# Design review: an antibody Fv against an Alcanivorax DUF465 domain-containing protein

Target sequence: MLGENHSIHHEFPDLHEKIDLLSREDPVFREQILEHDKLDKQIRGLEMRESPVADAQMETMKHQRLQLKDHIYQRLMRTD

Starting Fv: VH: QVQLVQSGAELKKPGASVKLSCKASGYTFTRYFISWVKQATGQGLEWIGEIAIRYGWTYYNEKFKGRATLTADKSTSTAYMELRSLRSEDSAVYFCARVTLLFEEVIWGTGTTVTVSS VL: DIQMTQSPSSLSASVGDRVTITCKASDHIENDLAWYQQKPGQAPRLLISGASSLATGVPSRFSGSGTGKDYTLTISSLQPEDFATYYCQQYDLIPYTFGGGTKVEIK

Co-folded model of the target and the binder:
């Protein structure tokens, strides 16, 4: 669905407490969450408006969002 | 203290290129974005694009359609903007700015005047 | 692109006056709105972000309000150092467009 919210809290509904805890304790993790959610907002806004922003820039943003999500997931799954 | 010191004035002919620098100091360069903004003499402000320094990711105003290239050198804490195929309407002051993700802080550089004339 | 229509383009005022400047966005921008002050020969200075959050070191006589498409910068009691040009900027969607500016001049 165009405009679907992919924020980190929406992507990991069972991990809200750990996301919140790590965001308080790990500044890099917090920055990655914010950057991911900023990209997600950009992608949503551009899709909903059918924006004239070039399709290549949109595709690059989607790849970047996925890359941040993977980094965030790896941090969430770390047990040490 | 946070400072963004920009390179000196440039005089160029139409069709040439210019590469402007923005030397950052007083903070951890890789933790922030650098935006670039154009202001023609006596005119308003126009966003060119920004670079996420940590990853080297760039985002552009389509108006500058492949003419602008944003780069950074982490080892010298310097951001660059190259503008190609210069036209007379590119004559302006160009600012860099350090921007936080939520715009809580925006620290502007000193500005560089570019003059394009035949 | 989201256009920002700023009004008035200029105004004349006296020290102590209440000054109101408006920006209207062509689409909803979710309070992702900044206000800047710029004096001749200088870089802009951030006054307000998030439509209403005062930046560090900015006097409390500056305030911002609004939501959706309609935003306002207010200077409650104009001081001599406030004669400048003011710009809004939306940062909701790229490109992050600016309003056309409002020049505040001494009467």

The site is largely helical. The heavy chain meets acidic Glu31 and Glu35, neighboring Lys38, and a surface running through Met61, Gln64 and Leu68. The light chain faces Gln42 and pairs acidic side chains with Lys41 and Arg49.

Binder residues carry H: or L: for the heavy or light chain, and target residues have no prefix. Numbering is sequential along each chain. All structures and binding outcomes here are computed, not measured. Each candidate is built on and compared with the incumbent, the best design so far.

## 1. H:R31Y + H:L101D + L:E30Y + L:L93T

H:Arg31 and L:Glu30 form salt bridges with Glu31 and Lys41, respectively. H:Leu101 rests against Leu34 and Glu35, and L:Leu93 against Gln42 and Gly45.

The candidate is far inferior by the score and has no reliable placement. Removing two charge pairs while putting aspartate near the acidic patch is a plausible cause.

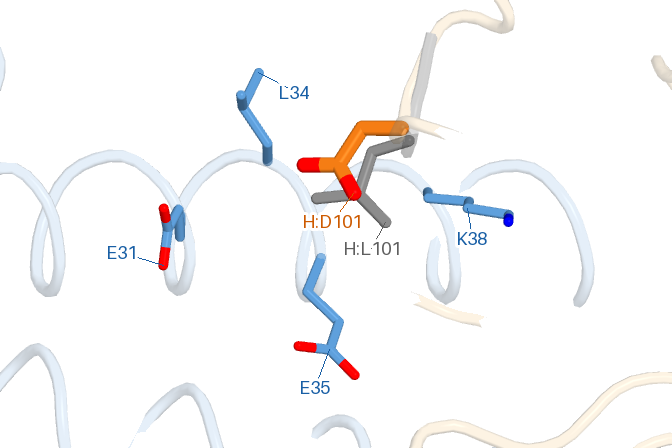
H:L101D overlaid on the incumbent's pose, with the old side chain gray, the new one orange, and target Glu31, Leu34, Glu35 and Lys38 blue. Here and below, any dashes link polar atoms that lie close in one sampled model; the text counts only contacts that most of the models share.

## 2. H:R31Y + H:Y55K + H:L101Q + L:L93H

H:Arg31, H:Leu101 and L:Leu93 change again, now alongside H:Tyr55, which hydrogen-bonds to Gln32 and lies against Leu68.

By the score, this set is far inferior. Its binding geometry is uncertain, but making both leucines polar may cost nonpolar contact.

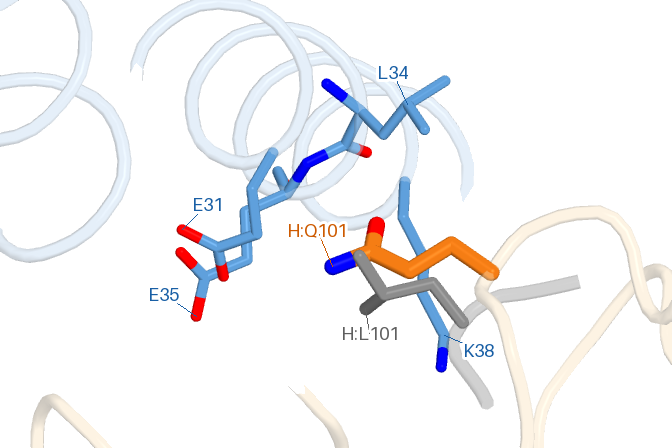
H:L101Q beside Glu31, Leu34, Glu35 and Lys38.

## 3. H:Y55V + H:L101K

These swaps replace the tyrosine spanning Gln32 and Leu68 and the leucine against Leu34 and Glu35.

The pair scores as inferior. H:Val55 makes no lasting contact, and H:Lys101 gains a salt bridge to Glu31 as H:Arg54 loses its own. The added charge seems merely to displace an existing partner.

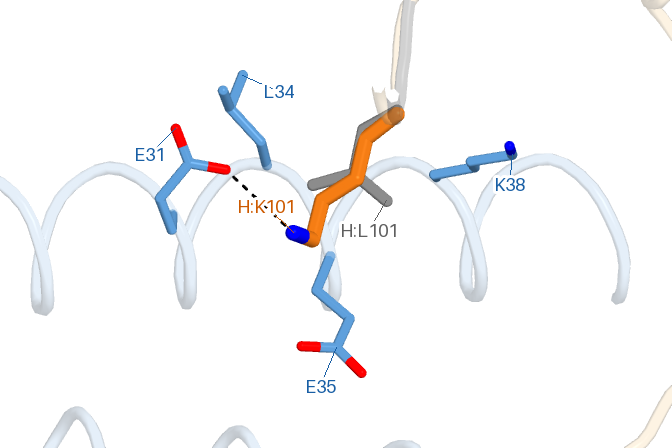
H:L101K with Glu31, Leu34, Glu35 and Lys38.

## 4. L:E30W + L:D32W + L:I94S + L:Y96N

L:Glu30 and L:Asp32 both pair with Lys41. L:Ile94 contacts Gln42 and Met61, while L:Tyr96 grazes Lys38 and Gln42.

The result is far inferior by the score, with no dependable pose. Two bulky indoles probably substitute poorly for carboxylates around the lysine.

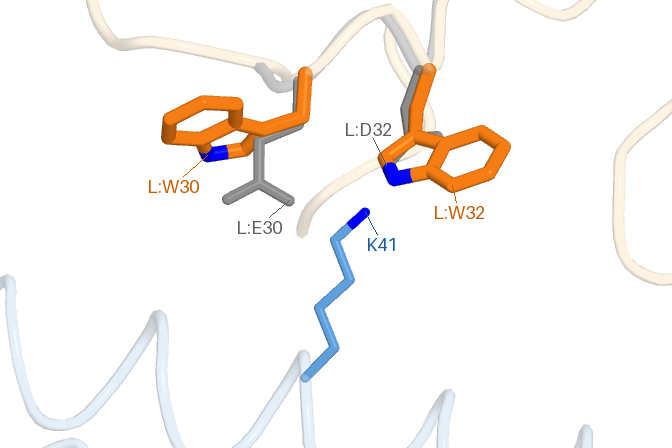
L:E30W + L:D32W near Lys41, overlaid on the incumbent's pose.

## 5. H:Y55R + L:D32S

H:Tyr55 reaches Gln32 and Leu68, and L:Asp32 forms a salt bridge with Lys41.

This candidate scores as far inferior and cannot be placed with confidence. Serine cannot keep the charge pair, which may contribute.

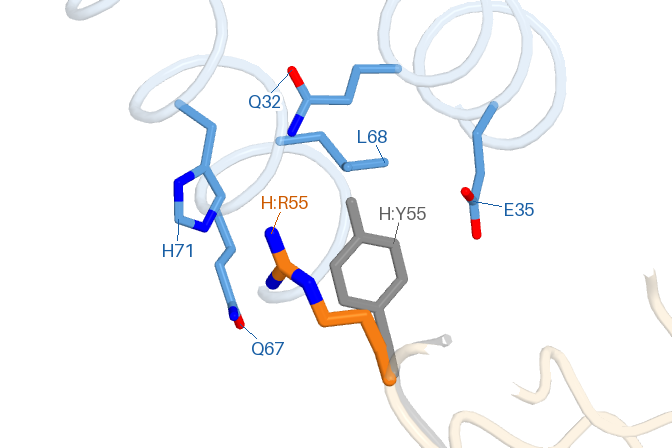
H:Y55R overlaid on the incumbent's pose, near Gln32, Glu35 and Leu68.

## 6. H:R31H + H:R54L + H:Y59L + L:D32N

Both arginines pair with Glu31, as L:Asp32 does with Lys41. H:Tyr59 sits against Leu39, Met61 and Gln64, hydrogen-bonding to the last.

The combination is inferior by the score. H:Leu59 retains only Met61, and all three salt bridges go with little to replace them, a likely source of the decline.

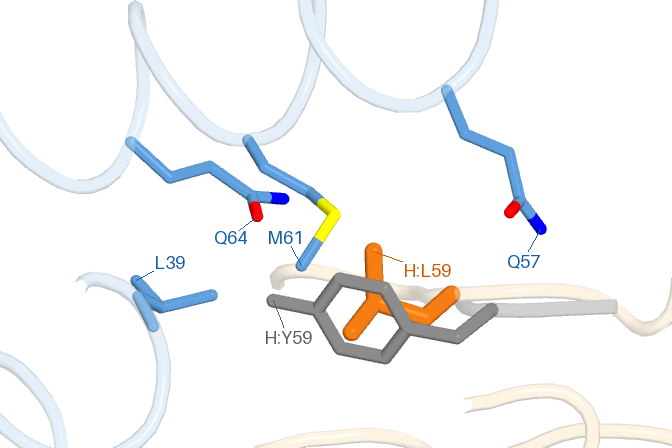
H:Y59L among Leu39, Gln57, Met61 and Gln64.

## 7. H:W57H + L:L93Y

H:Trp57 covers Gln64, Gln67 and Leu68, while L:Leu93 meets Gln42 and Gly45.

The score marks this pair as far inferior, and no trustworthy pose emerges. Histidine may offer too little nonpolar surface, or tyrosine may crowd the helix at Gly45.

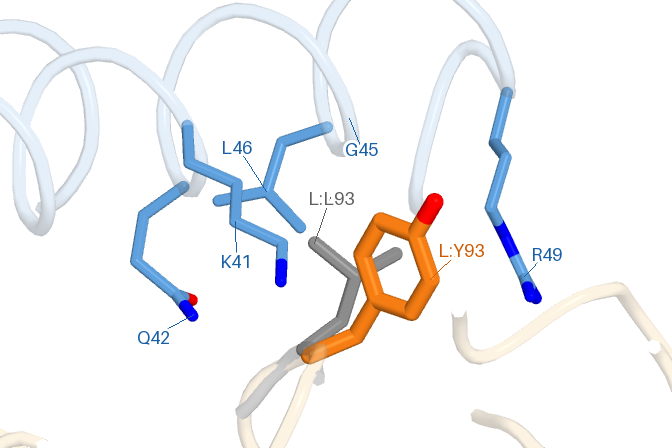
L:L93Y overlaid on the incumbent's pose, near Gln42, Gly45 and Leu46.

## 8. H:F33Y + L:D92F

H:Phe33 lies against Glu35. L:Asp92 makes a salt bridge to Lys41 and a backbone hydrogen bond to Gln42.

This candidate is superior by the score and becomes the incumbent. H:Tyr33 keeps the Glu35 contact, and L:Phe92 rests on Lys41 with its backbone bond intact. The salt bridges from positions L:92 and L:30 both disappear. A ring along the lysine's hydrocarbon stem may serve better than extra acids, though the added hydroxyl at H:33 could also matter.

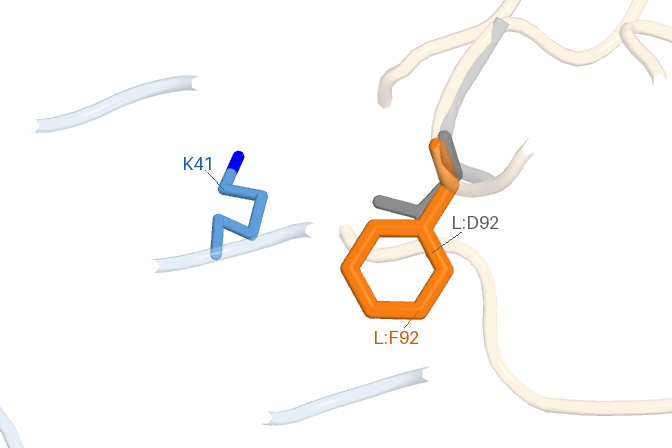
L:D92F beside Lys41.

## 9. H:R54M + H:Y55N + H:L101Y + L:L93Q

H:Arg54 pairs with Glu31, and H:Tyr55 touches Gln32, Glu35 and Leu68. H:Leu101 meets Leu34 and Glu35, while L:Leu93 now spans Gln42, Gly45 and Arg49.

Against the new incumbent, these swaps score as far inferior. H:Met54 disengages, L:Gln93 keeps only Gly45, and L:Asp27 loses its salt bridge to Arg49. An H:Asn55 hydrogen bond to Glu35 and H:Tyr101 contacts with Glu31 and Leu34 apparently cannot compensate.

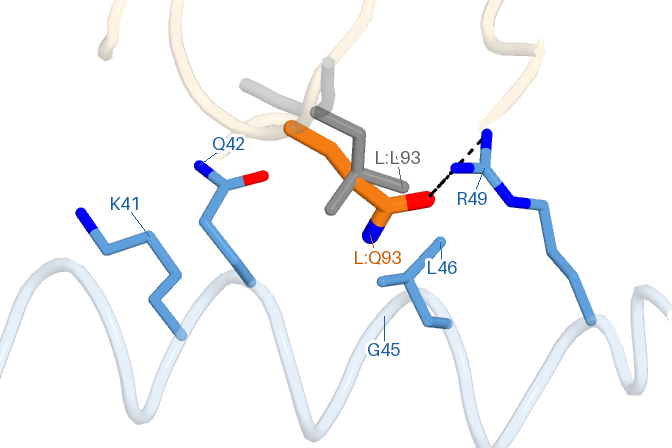
L:L93Q with Gln42, Gly45, Leu46 and Arg49.

## 10. H:Y33H + H:Y59P + L:E30I + L:L93E

H:Tyr33 touches Glu35, and H:Tyr59 covers Leu39, Met61 and Gln64. L:Glu30 now only brushes Lys41, while L:Leu93 lies across Gly45 and its neighbors.

By the score the candidate is far inferior, and its pose is unresolved. Proline may distort the CDR-H2 backbone, and glutamate may suit the leucine's seat poorly.

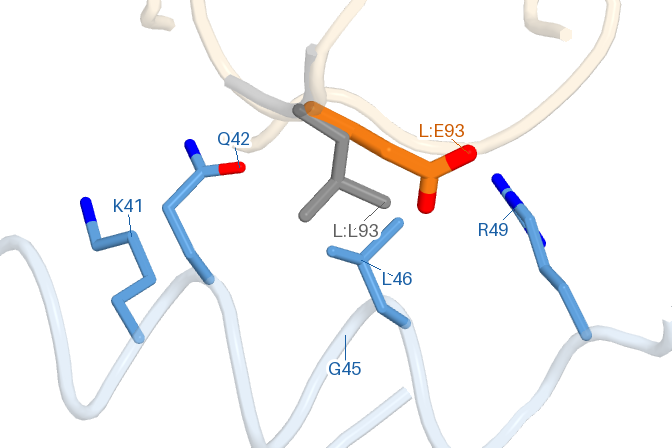
L:L93E overlaid on the incumbent's pose, near Gln42, Gly45 and Arg49.

## 11. H:Y55N + H:Y59L

H:Tyr55 and H:Tyr59 hydrogen-bond to Gln32 and Gln64, respectively, and their rings reach Glu35, Leu68, Leu39 and Met61.

The score is about level, so the incumbent stays. H:Asn55 has no stable contact, H:Leu59 touches only Met61, and both Glu31 salt bridges vanish. However, H:Arg54 switches to Glu35, H:Glu62 meets Ala54, and the H:Leu101 backbone bonds to Lys38. This rearrangement may offset the losses.

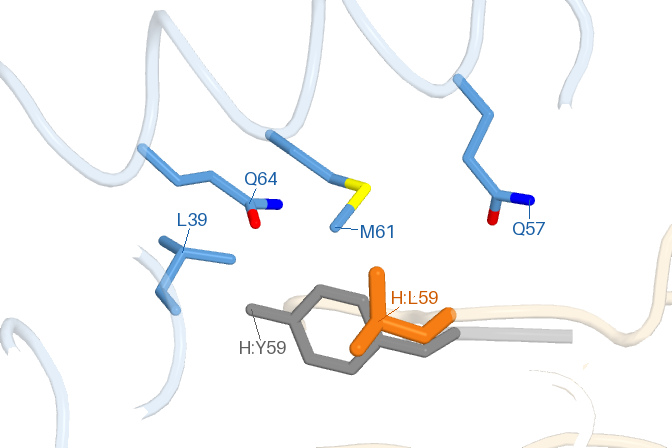
H:Y59L with Leu39, Gln57, Met61 and Gln64.

## 12. H:R54Y + H:Y55R + L:F92L + L:I94V

H:Arg54 pairs with Glu31 and H:Tyr55 bonds to Gln32. L:Phe92 and L:Ile94 rest on Lys41 and Met61, respectively.

This set proves inferior by the score. H:Arg55 gains a salt bridge to Glu35, and both light-chain backbone bonds to Gln42 survive. H:Tyr54 finds no stable partner and L:Val94 misses Met61, losses that may outweigh the gains.

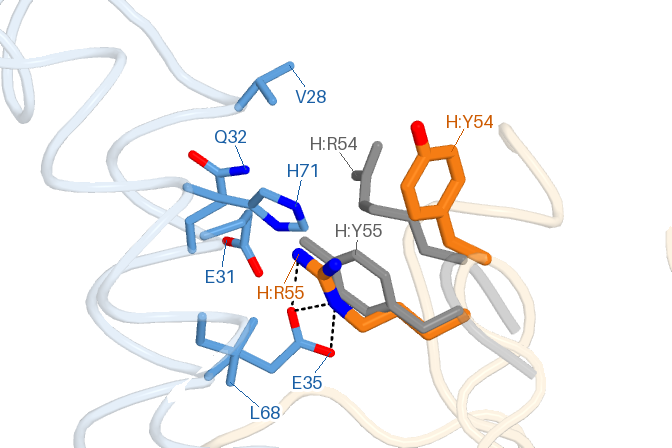
H:R54Y + H:Y55R near Glu31, Gln32, Glu35 and Leu68.

## 13. H:R54K + L:E30D + L:I94G + L:Y96G

H:Arg54 engages Glu31 and L:Glu30 skims Lys41. L:Ile94 touches Met61, and both its backbone and L:Tyr96 hydrogen-bond to Gln42.

The candidate is far inferior by the score and lacks a convincing pose. Two glycines probably strip packing from CDR-L3 and loosen the loop, though their effect is not isolated.

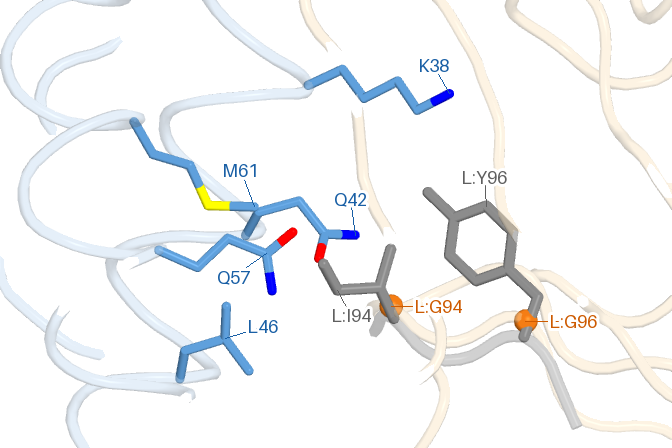
L:I94G + L:Y96G overlaid on the incumbent's pose, near Lys38, Gln42 and Met61.

## 14. H:R31F + H:W57F + H:Y59H + H:F103G

H:Arg31 pairs with Glu31, H:Trp57 covers Gln64 and Leu68, and H:Tyr59 meets Leu39, Met61 and Gln64. H:Phe103 has no consistent target contact.

Superior by the score, this candidate takes over as incumbent. H:Phe31 spreads across Pro27, Val28 and Glu31, H:Phe57 covers Gln64, Gln67 and Leu68, and H:His59 keeps the Gln64 hydrogen bond. H:Gly103 stays clear of the target, while H:Tyr33 gains Lys38. The new nonpolar contact at Pro27 and Val28 is a plausible benefit, but no single swap can take the credit.

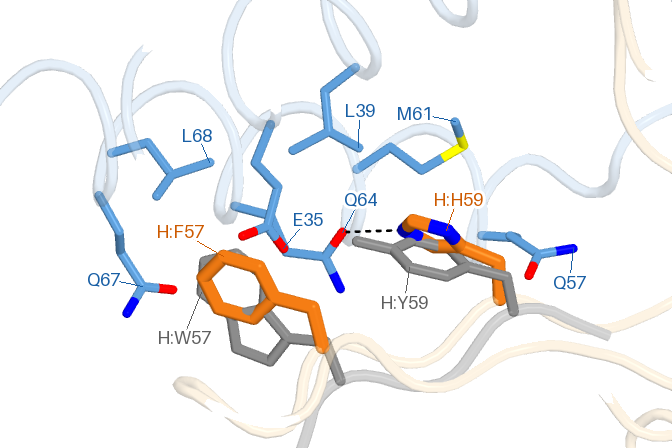
H:W57F + H:Y59H with Met61, Gln64, Gln67 and Leu68.

## 15. H:Y33R + H:Y55P + L:L93F + L:Y96V

H:Tyr33 leans on Lys38, and H:Tyr55 on Gln32, Leu68 and His71. L:Leu93 fits against Gln42, Gly45, Leu46 and Arg49, while L:Tyr96 bonds to Gln42.

The result scores as far inferior, with no credible placement. Repulsion between arginine and Lys38, strain from proline and crowding at Gly45 are all possible causes.

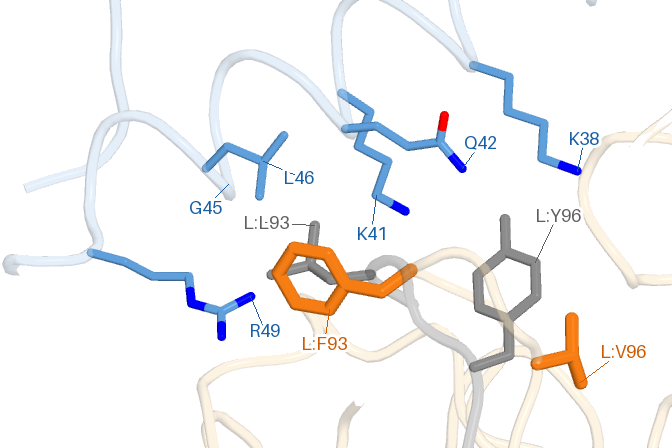
L:L93F + L:Y96V near Lys38, Gln42, Gly45 and Arg49.

## 16. H:A52L + H:R54Y

H:Ala52 just reaches Glu35. H:Arg54 lies along Val28 and forms a salt bridge with Glu31.

The score is essentially unchanged, and neither swap is kept. H:Tyr54 only grazes Val28, and H:Glu50 loses its salt bridge to Lys38. Gains may balance this: H:Leu52 presses against Glu35, H:Tyr33 hydrogen-bonds to it, and H:Phe29 meets Val28.

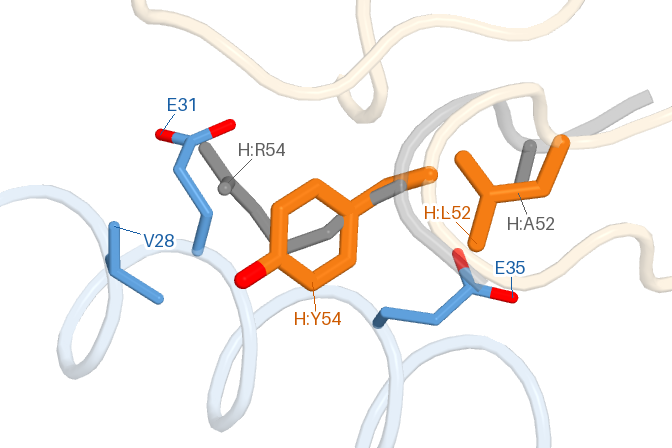
H:A52L + H:R54Y beside Val28, Glu31 and Glu35.

## 17. H:R54Y + L:L93V

The arginine paired with Glu31 changes again, now with the leucine spanning Gln42, Gly45, Leu46 and Arg49.

This pairing is inferior by the score. H:Tyr54 contacts Val28 and Glu31 without a charge pair, and L:Val93 reaches only Gly45 and Leu46. Valine's shorter reach may contribute, although candidate 16 does not show that H:R54Y alone is harmless.

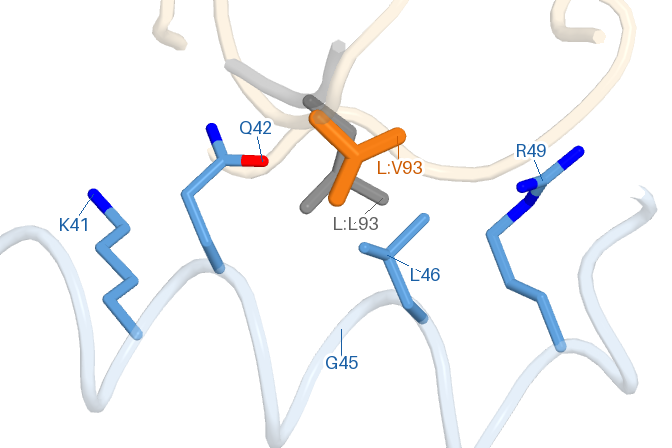
L:L93V with Gln42, Gly45, Leu46 and Arg49.

## 18. H:Y55D + H:T58G + H:L101I + L:L93A

H:Tyr55 contacts Gln32, Leu68 and His71, and H:Thr58 brushes Gln57 and Gln64. H:Leu101 meets Glu31 and Leu34, while L:Leu93 covers the surface around Gly45.

The candidate comes out inferior by the score. H:Ile101 adds contact with Lys38, but H:Asp55 sits near like-charged Glu35, L:Ala93 loses its hold, and the salt bridge between L:Asp27 and Arg49 breaks. Repulsion and lost packing probably dominate.

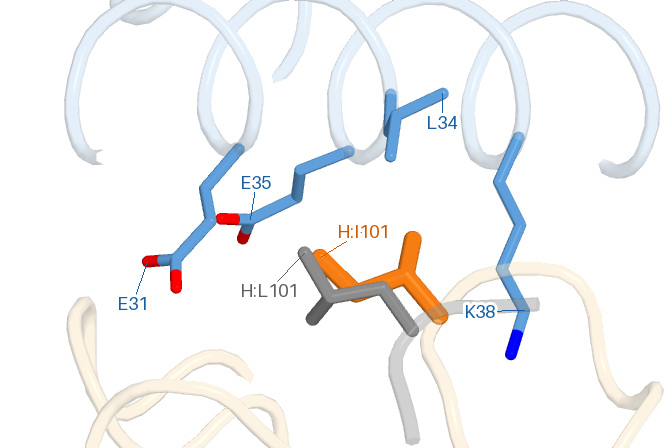
H:L101I among Glu31, Leu34, Glu35 and Lys38.

## The resulting design

Candidate 14 is the overall best and is far superior to the start by the score. It carries H:F33Y + L:D92F from candidate 8, together with H:R31F + H:W57F + H:Y59H + H:F103G, and its interface is predicted with confidence.

Final Fv: VH: QVQLVQSGAELKKPGASVKLSCKASGYTFTFYYISWVKQATGQGLEWIGEIAIRYGFTHYNEKFKGRATLTADKSTSTAYMELRSLRSEDSAVYFCARVTLLGEEVIWGTGTTVTVSS VL: DIQMTQSPSSLSASVGDRVTITCKASDHIENDLAWYQQKPGQAPRLLISGASSLATGVPSRFSGSGTGKDYTLTISSLQPEDFATYYCQQYFLIPYTFGGGTKVEIK

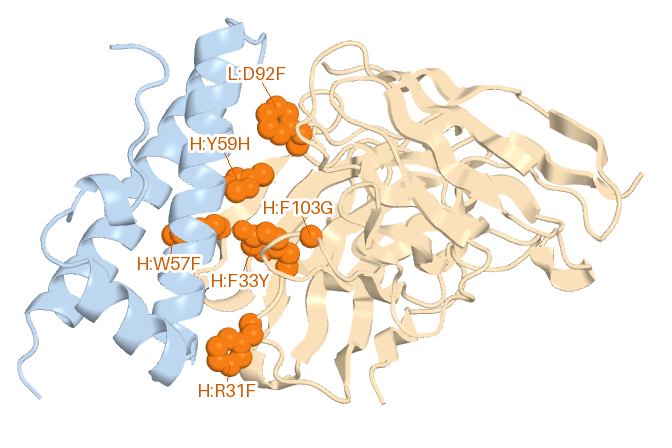
The final complex, with the target pale blue, the binder pale orange, and side chains changed from the start as orange spheres.

## What this target wants from a binder

The predictions favor aromatic packing supported by a few well-placed salt bridges. Because every swap is tested in company, preferences at single positions remain inferences.

The favored rings are H:Phe31 over Pro27 and Val28, H:Tyr33 against Lys38, H:Phe57 against Gln64 and Leu68, and L:Phe92 along Lys41. The retained charge pairs are H:Arg54 with Glu31, H:Glu50 with Lys38, L:Asp32 with Lys41, and L:Asp27 with Arg49. H:Leu101 supplies nonpolar contact with Leu34. H:Tyr55 and H:His59 hydrogen-bond to Gln32 and Gln64, though these positions tolerate some change.

In CDR-L3, the predictions favor leucine at L:93 over Gly45, isoleucine at L:94 reaching Met61, and tyrosine at L:96 bonding to Gln42. Every candidate that changes one of these, L:Asp32 or H:Leu101 is inferior by the score. The predictions also argue against new acids near Glu31 and Glu35, prolines in CDR-H2, and trimming the contact side chains of CDR-L3.